# Nanobody variants against a bacterial protein-tyrosine-phosphatase

The surface this nanobody covers on a bacterial protein-tyrosine-phosphatase consists of a short stretch of helix and several loops. It is rich in arginine and lysine, with leucine, isoleucine, tyrosine and methionine among the charges.

Target sequence: MNILFVCSRNKRRSLTAETIYKNSASYTVRSAGTEPSARIKVTARLIDWAEVVFVMEKKHKQRMFENFQNELSNKEIVVLDIPDDFRYMDEELIEILQTSVDSYFRN

Starting nanobody: QLQLQESGPGLVKPSETLSLTCTVSGGSVLVKFALDGWIRQPPGKGLEWIGHINYLGDTFYEPSLENRVTISVDTSKNQFSLKLSSVTAADTAVYYCARDDMGTDLEHRGQGTLVTVSS

The two are predicted to dock like this:
């Protein structure tokens, strides 16, 4: 399962998500950001690679559609509603991400 | 004060491996909430992120480089290193080691070292 995690700058939330799932047997994970200053910016290639896209906030989904409407038209996009209140690898953030992602796939 | 300093050869032959070391002083390698890594600036171009390593030893690389790049840490020497294999003239750049402090959004960056790929 190819999963793309997206936030604004790809330094905290989405990078934490990539880190905690990096060695998963079930998922292959990557992360990116929507802002020009992001560590790795979202691209059409990353979107095409992804089978599911998790975005941290609704604004990330909106910004992706502004630039990648065609690539996203048939993609599963999930908004996690995780605010920018956590440091990289914050223990509470890890727990929220694991709960949200695992719950989505347990269906 | 935290300081980062690059060292390594300034000239590398095509097809060989570029190897650089960053010495950290005024702090330690593998600090939680910090990412230690490398960026470069080719002549006449902007800065390019190469990769970084987190406090758990996980490495993250620019996708276009990931098959050629290795970042490693030597805690006994308080250093982290870059190896970039199979270099071409396109790899000529000023190379910087850097620490991204994810808690403060501050970047600490070395002075930079020019590496030229030439026969």

Numbering runs sequentially along each chain and follows no antibody scheme. At the start, the binder's CDR1 lies against target Arg87 and Tyr88, CDR2 reaches from the target's helix to its Tyr88 and Met89, and CDR3 meets target Lys11 and Arg12. Every structure and binding outcome here comes from computation, not experiment. Each variant is compared with the reference, meaning the best design up to that point.

## 1. F33Y

What does a hydroxyl do on binder Phe33, whose ring rests against target Arg87?

Predicted affinity stays about level, and the starting design remains the reference. Tyr33 keeps the contact and also reaches target Tyr88, so the hydroxyl seems to fit without contributing much.

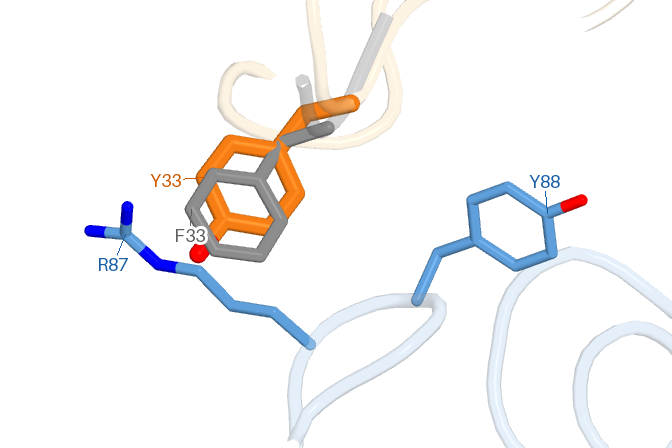
F33Y beside target Arg87 and Tyr88, with the old side chain in gray, the new one in orange and target residues in blue. Dashes in these pictures mark polar contacts in a single prediction; only those that persist from model to model count as bonds in the text.

## 2. K32L/F33Y

What if F33Y comes with leucine in place of binder Lys32? The lysine only grazes target Met89 and Glu91, while Phe33 lies on target Arg87.

Predicted affinity falls, and the pair is dropped. The variant has no reliable modelled position on the target. Since F33Y alone is neutral, suspicion rests on K32L.

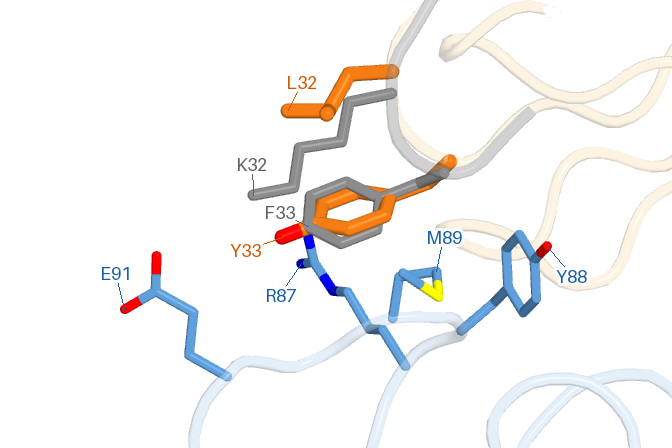
K32L/F33Y near target Arg87, Tyr88, Met89 and Glu91.

## 3. F60Y/D105G

How does the binder respond to replacements in CDR2 and CDR3 together? Its Phe60 covers Leu15, Glu18, Thr19 and Lys22 of the target, and its Asp105 forms a salt bridge with target Arg12.

Predicted affinity falls sharply, leaving the reference unchanged. No dependable complex emerges. A hydroxyl may be hard to accommodate against the helix, and glycine removes a charge, but this variant cannot separate the two effects.

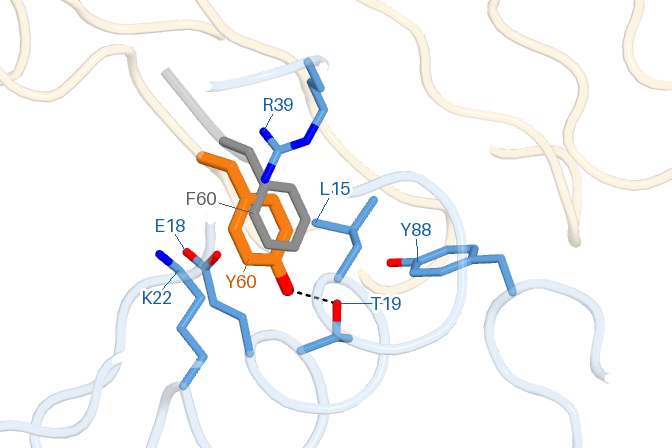
F60Y among target Leu15, Glu18, Thr19 and Lys22.

## 4. M102L

What happens when leucine replaces binder Met102, a CDR3 residue lying against target Lys11 and Tyr88?

Predicted affinity rises, and this variant becomes the reference. Leu102 retains both partners and adds target Leu15. Its branched, less flexible side chain probably fits these nonpolar surfaces more snugly.

Other contacts rearrange. Binder His52 gains a hydrogen bond to target Arg39, and binder Tyr55 and Pro63 settle against target Tyr88 and Arg30, respectively. Binder Leu35, Trp49 and Phe60 give up their respective contacts with target Tyr88, Arg39 and Leu15.

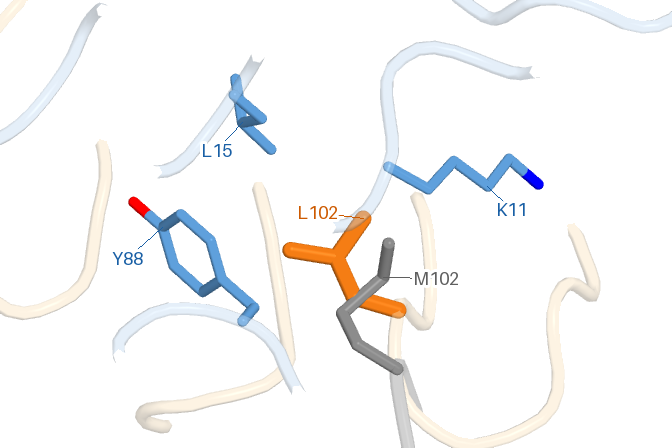
M102L with target Lys11, Leu15 and Tyr88.

## 5. F60Y/D105G

How does this pair behave with Leu102 in place? Binder Phe60 now touches target Glu18, Thr19 and Lys22, while binder Asp105 has a salt bridge to target Arg9 and a backbone hydrogen bond to target Lys11.

Again predicted affinity falls steeply, and neither replacement is kept. The binder cannot be placed with confidence, so Leu102 apparently does not offset whatever the pair disturbs.

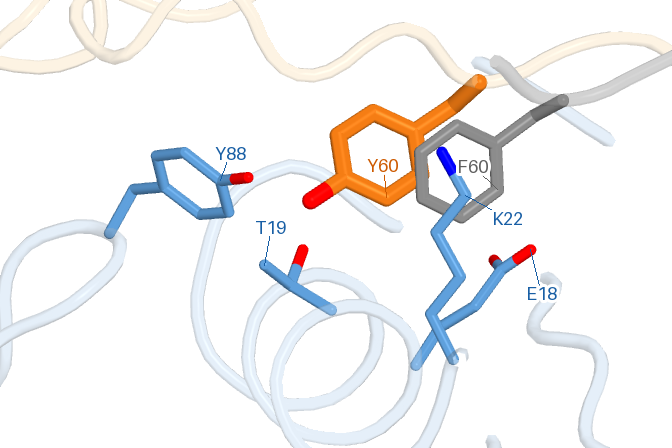
F60Y alongside target Glu18, Thr19, Lys22 and Tyr88.

## 6. K32L

What does leucine do on its own in place of binder Lys32, which just brushes target Tyr88 and Met89?

It brings a large fall in predicted affinity, so lysine stays. The modelled complex is unreliable, and the lysine's faint contacts do not explain the loss. It may support the shape of CDR1, or the position may need a polar side chain.

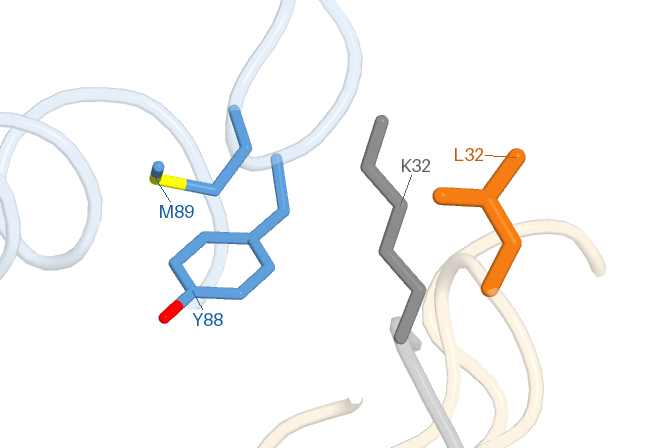
K32L next to target Tyr88 and Met89.

## 7. L35Y

What comes of putting tyrosine at binder Leu35, which sits against target Leu15 and Arg39?

Predicted affinity falls far below that of the reference, and the replacement is set aside. With no trustworthy structure the cause is uncertain, but a long, rigid ring may be too bulky for the space leucine occupies.

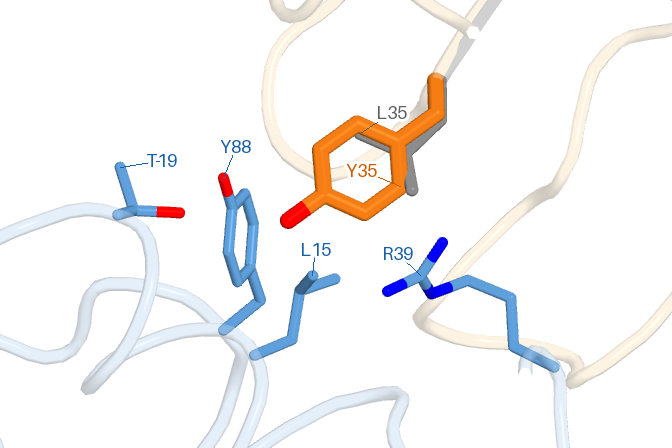
L35Y laid onto the reference's pose, near target Leu15, Thr19, Arg39 and Tyr88.

## 8. D100R/D105G

What if one CDR3 charge is reversed and another removed? Binder Asp100 lightly touches target Lys11 and Arg39. Binder Asp105 pairs with target Arg9 and makes a backbone hydrogen bond to target Lys11.

The fall in predicted affinity is large, and both aspartates remain in the reference. The variant finds no convincing docked position. A more positive CDR3 plausibly suits this basic surface poorly, though neither replacement can be singled out here.

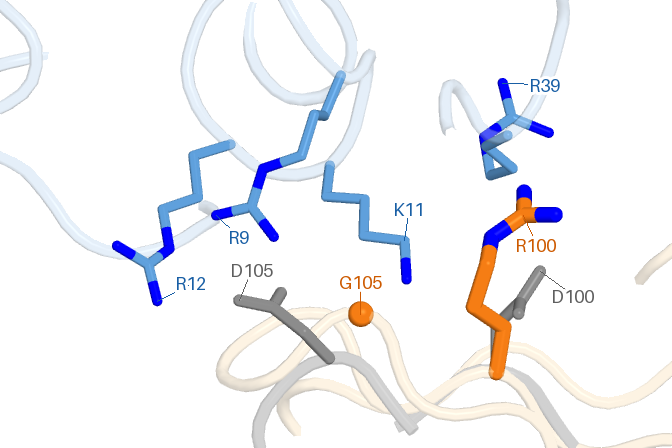
D100R/D105G laid onto the reference's pose, with target Arg9, Lys11, Arg12 and Arg39.

## 9. F33Y/L35I

How do two conservative CDR1 replacements fare together? Binder Phe33 contacts target Arg87 and Tyr88, and binder Leu35 contacts target Leu15 and Arg39.

Together they raise predicted affinity, and both join Leu102 in the reference. Tyr33 touches only target Arg87, and Ile35 hardly reaches target Arg39. Binder His52 loses its hydrogen bond to that arginine, and binder Tyr55 leaves target Tyr88.

These sparser contacts do not account for the rise. The earlier neutrality of F33Y hints at a role for isoleucine or the combination, but L35I is not tested alone.

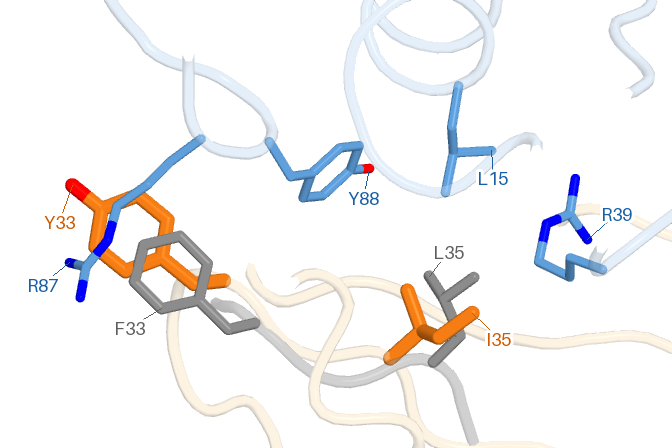
F33Y/L35I with target Leu15, Arg39, Arg87 and Tyr88.

## 10. F60Y/D100E

What follows when F60Y accompanies a longer acid at binder position 100? Phe60 lies over target Glu18, Thr19 and Lys22, and Asp100 now has a salt bridge to target Lys11.

Predicted affinity falls heavily, and the reference stands. The complex is too uncertain to show new contacts. F60Y is common to three large losses, which makes its hydroxyl suspect, although the glutamate could also contribute.

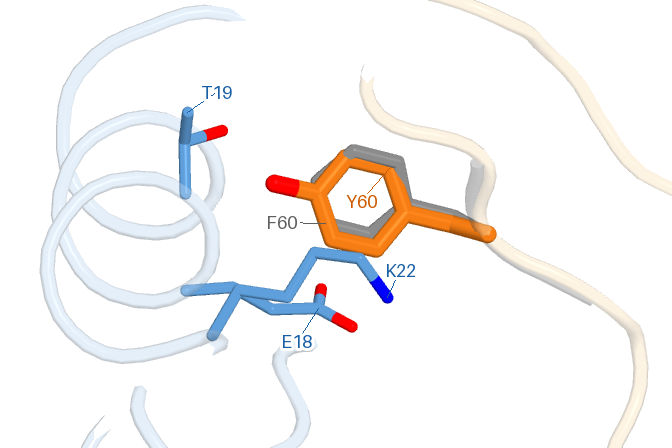
F60Y laid onto the reference's pose, beside target Glu18, Thr19 and Lys22.

## 11. G103D

What does aspartate do in place of binder Gly103, which makes only glancing contact with target Arg12?

Predicted affinity rises sharply, and Asp103 enters the reference. It forms a salt bridge with target Arg87, the residue that binder Tyr33 leans on. Binder Ile35 now packs against target Arg39, binder His52 regains its hydrogen bond there, and binder Tyr55 returns to target Tyr88. The bridge from binder Asp100 to target Lys11 is lost.

The new charge pair is the likeliest cause, and replacing a flexible glycine may also steady CDR3.

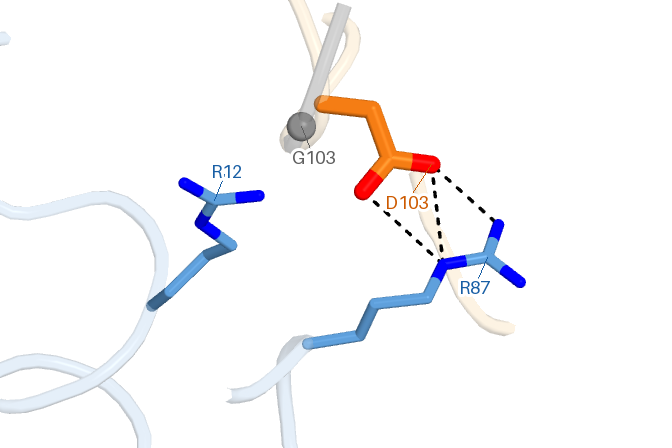
G103D with target Arg12 and Arg87.

## 12. Y33P/D103Y

What if both partners of target Arg87 change, with proline for binder Tyr33, which rests on it, and tyrosine for binder Asp103, which pairs with its charge?

Predicted affinity falls a long way, and neither is carried forward. Pro33 scarcely touches target Tyr88. Tyr103 lies against target Arg87, hydrogen-bonds to it and makes a backbone hydrogen bond to target Arg12. Binder Asp100 recovers its bridge to target Lys11, but binder Asp101 and Thr104 lose their backbone bonds to that lysine, and binder Ile35 parts from target Arg39.

A neutral ring may be a poor substitute for the acid, and proline may distort CDR1. Either could be responsible.

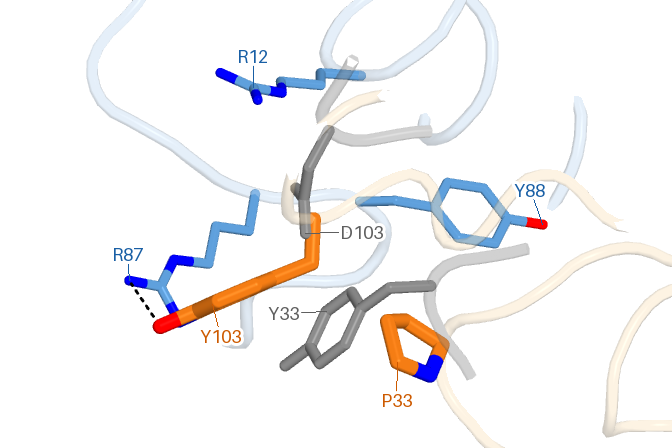
Y33P/D103Y near target Arg12, Arg87 and Tyr88.

## 13. T104S

What is the effect of trimming a methyl group from binder Thr104, which has a backbone hydrogen bond to target Lys11?

Predicted affinity is essentially unchanged, so threonine stays. Ser104 makes the same bond, and binder Leu102 adds a backbone bond to target Arg12. Because the contact at position 104 runs through the backbone, the methyl probably matters little.

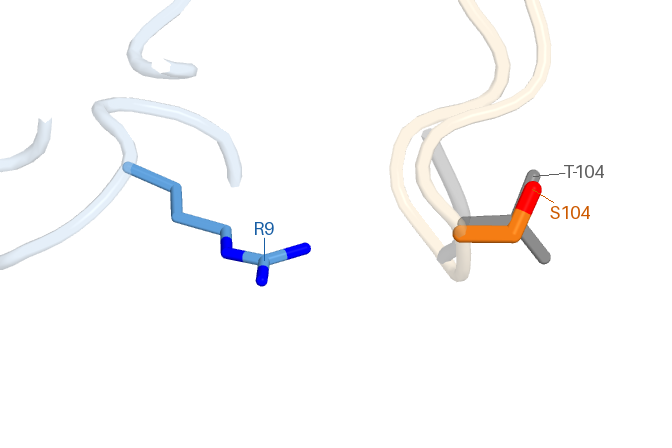
T104S shown with target Arg9.

## 14. D58N/L102W

How does the binder take an amide at position 58 and a large ring at 102? Its Asp58 lies against target Lys22, and its Leu102 against target Lys11, Leu15 and Tyr88.

A steep fall in predicted affinity leaves the reference as it is. Asn58 still touches target Lys22. Trp102 contacts target Lys11, Arg12 and Tyr88 and hydrogen-bonds to the Lys11 backbone, but misses Leu15. The whole binder shifts: at target Arg39, its Ile35 and His52 lose their interactions while its Trp49 gains one. Its Ile35 takes over from its Tyr55 at target Tyr88, and its Tyr33 hydrogen-bonds to target Arg87.

Tryptophan's bulk may force the shift, though removing a charge beside target Lys22 could matter too.

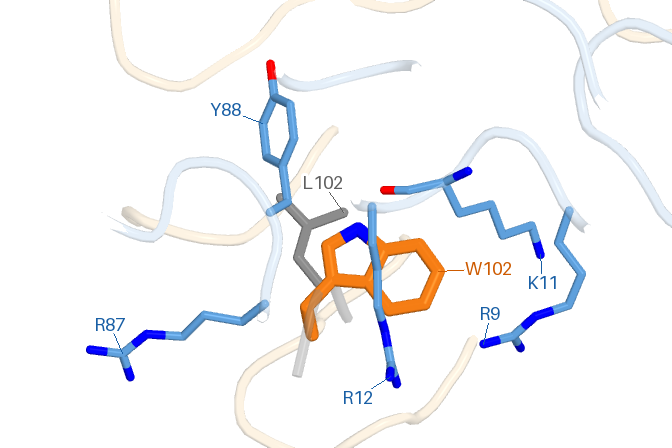
L102W, with the old binder laid onto the new pose, among target Arg9, Lys11, Arg12, Arg87 and Tyr88.

## 15. K32V/L102Q

What happens with valine for binder Lys32, which skims target Tyr88 and Met89, and glutamine for binder Leu102, which nestles against target Lys11, Leu15 and Tyr88?

Predicted affinity falls greatly, and the variant is discarded. No reliable binding arrangement appears. Valine echoes the nonpolar replacement in K32L, while glutamine brings a polar amide to a largely nonpolar spot, so both are plausible causes.

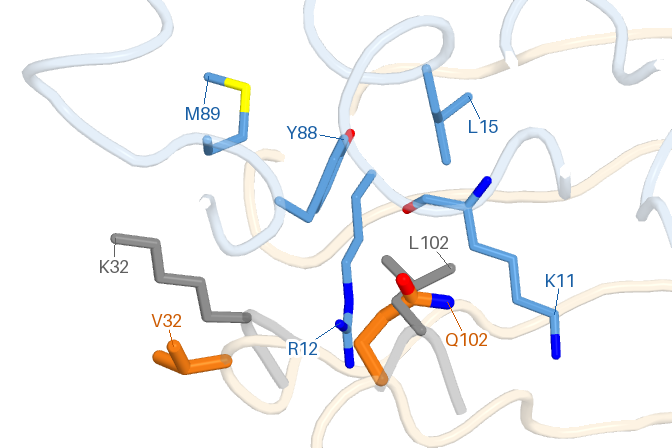
K32V/L102Q with target Lys11, Arg12, Leu15, Tyr88 and Met89.

## 16. D105G

What does glycine alone do in place of binder Asp105, the salt-bridge partner of target Arg9?

Predicted affinity holds about steady, and the reference keeps its aspartate. Gly105 makes a backbone hydrogen bond to target Lys11. Binder Asp100 regains its bridge to that lysine, while binder Asp101 and Thr104 lose their backbone bonds to it.

The bridge to target Arg9 therefore looks dispensable here. That points toward F60Y and D100R in the earlier pairs, although those variants lack binder Asp103, which might cushion the loss of an acid.

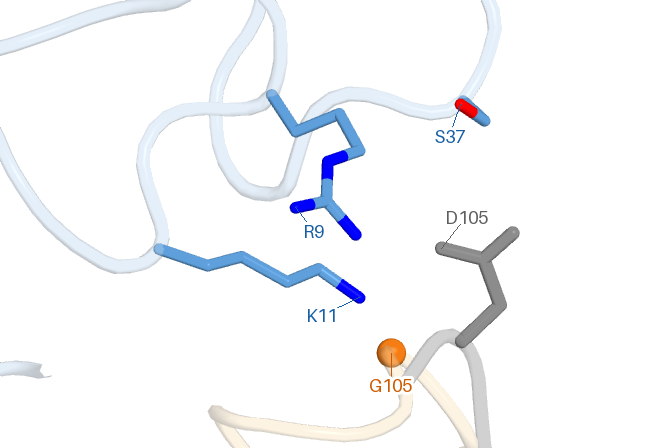
D105G beside target Arg9, Lys11 and Ser37.

## Which design ranks highest?

Variant 11 ranks highest. It carries F33Y/L35I/M102L/G103D, and its predicted affinity is far above that of the start.

Its sequence: QLQLQESGPGLVKPSETLSLTCTVSGGSVLVKYAIDGWIRQPPGKGLEWIGHINYLGDTFYEPSLENRVTISVDTSKNQFSLKLSSVTAADTAVYYCARDDLDTDLEHRGQGTLVTVSS

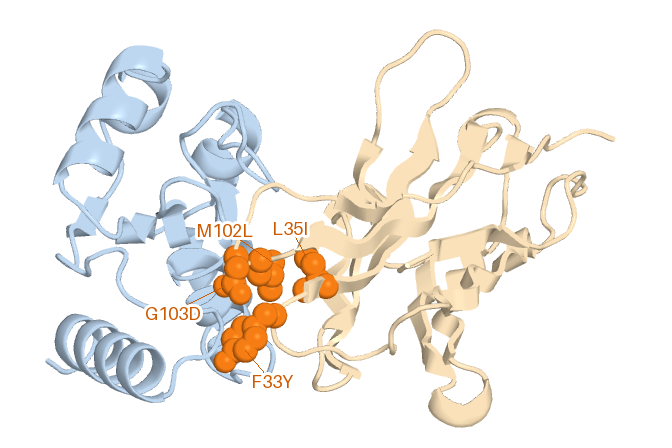
The whole final complex, with the target in pale blue, the binder in pale orange and the side chains of F33Y/L35I/M102L/G103D as orange spheres.

## What does this target want from a binder?

The predictions favor an acidic CDR3 with a compact hydrophobic anchor. The clearest evidence is for binder Leu102 against target Lys11, Leu15 and Tyr88, and for binder Asp103 paired with target Arg87. Binder Asp101 and Thr104 add backbone bonds to target Lys11, and the loop tolerates serine at 104 or glycine at 105.

In CDR1, the predictions favor lysine at 32, an aromatic ring at 33 against target Arg87, and a medium-sized aliphatic side chain at 35 against target Arg39, with Tyr33 and Ile35 the best pairing tried. CDR2 keeps its starting residues: Asp58, Thr59 and Phe60 gather around target Lys22 and the adjoining helix, His52 bonds to target Arg39, and Asn54 and Tyr55 hold target Tyr88.

The replacements most clearly disfavored are K32L and L35Y, each tested alone. F60Y, D100R, D100E, Y33P, D103Y, D58N, L102W, L102Q and K32V appear only in pairs that lower predicted affinity, so they call for caution, though their individual costs are unknown.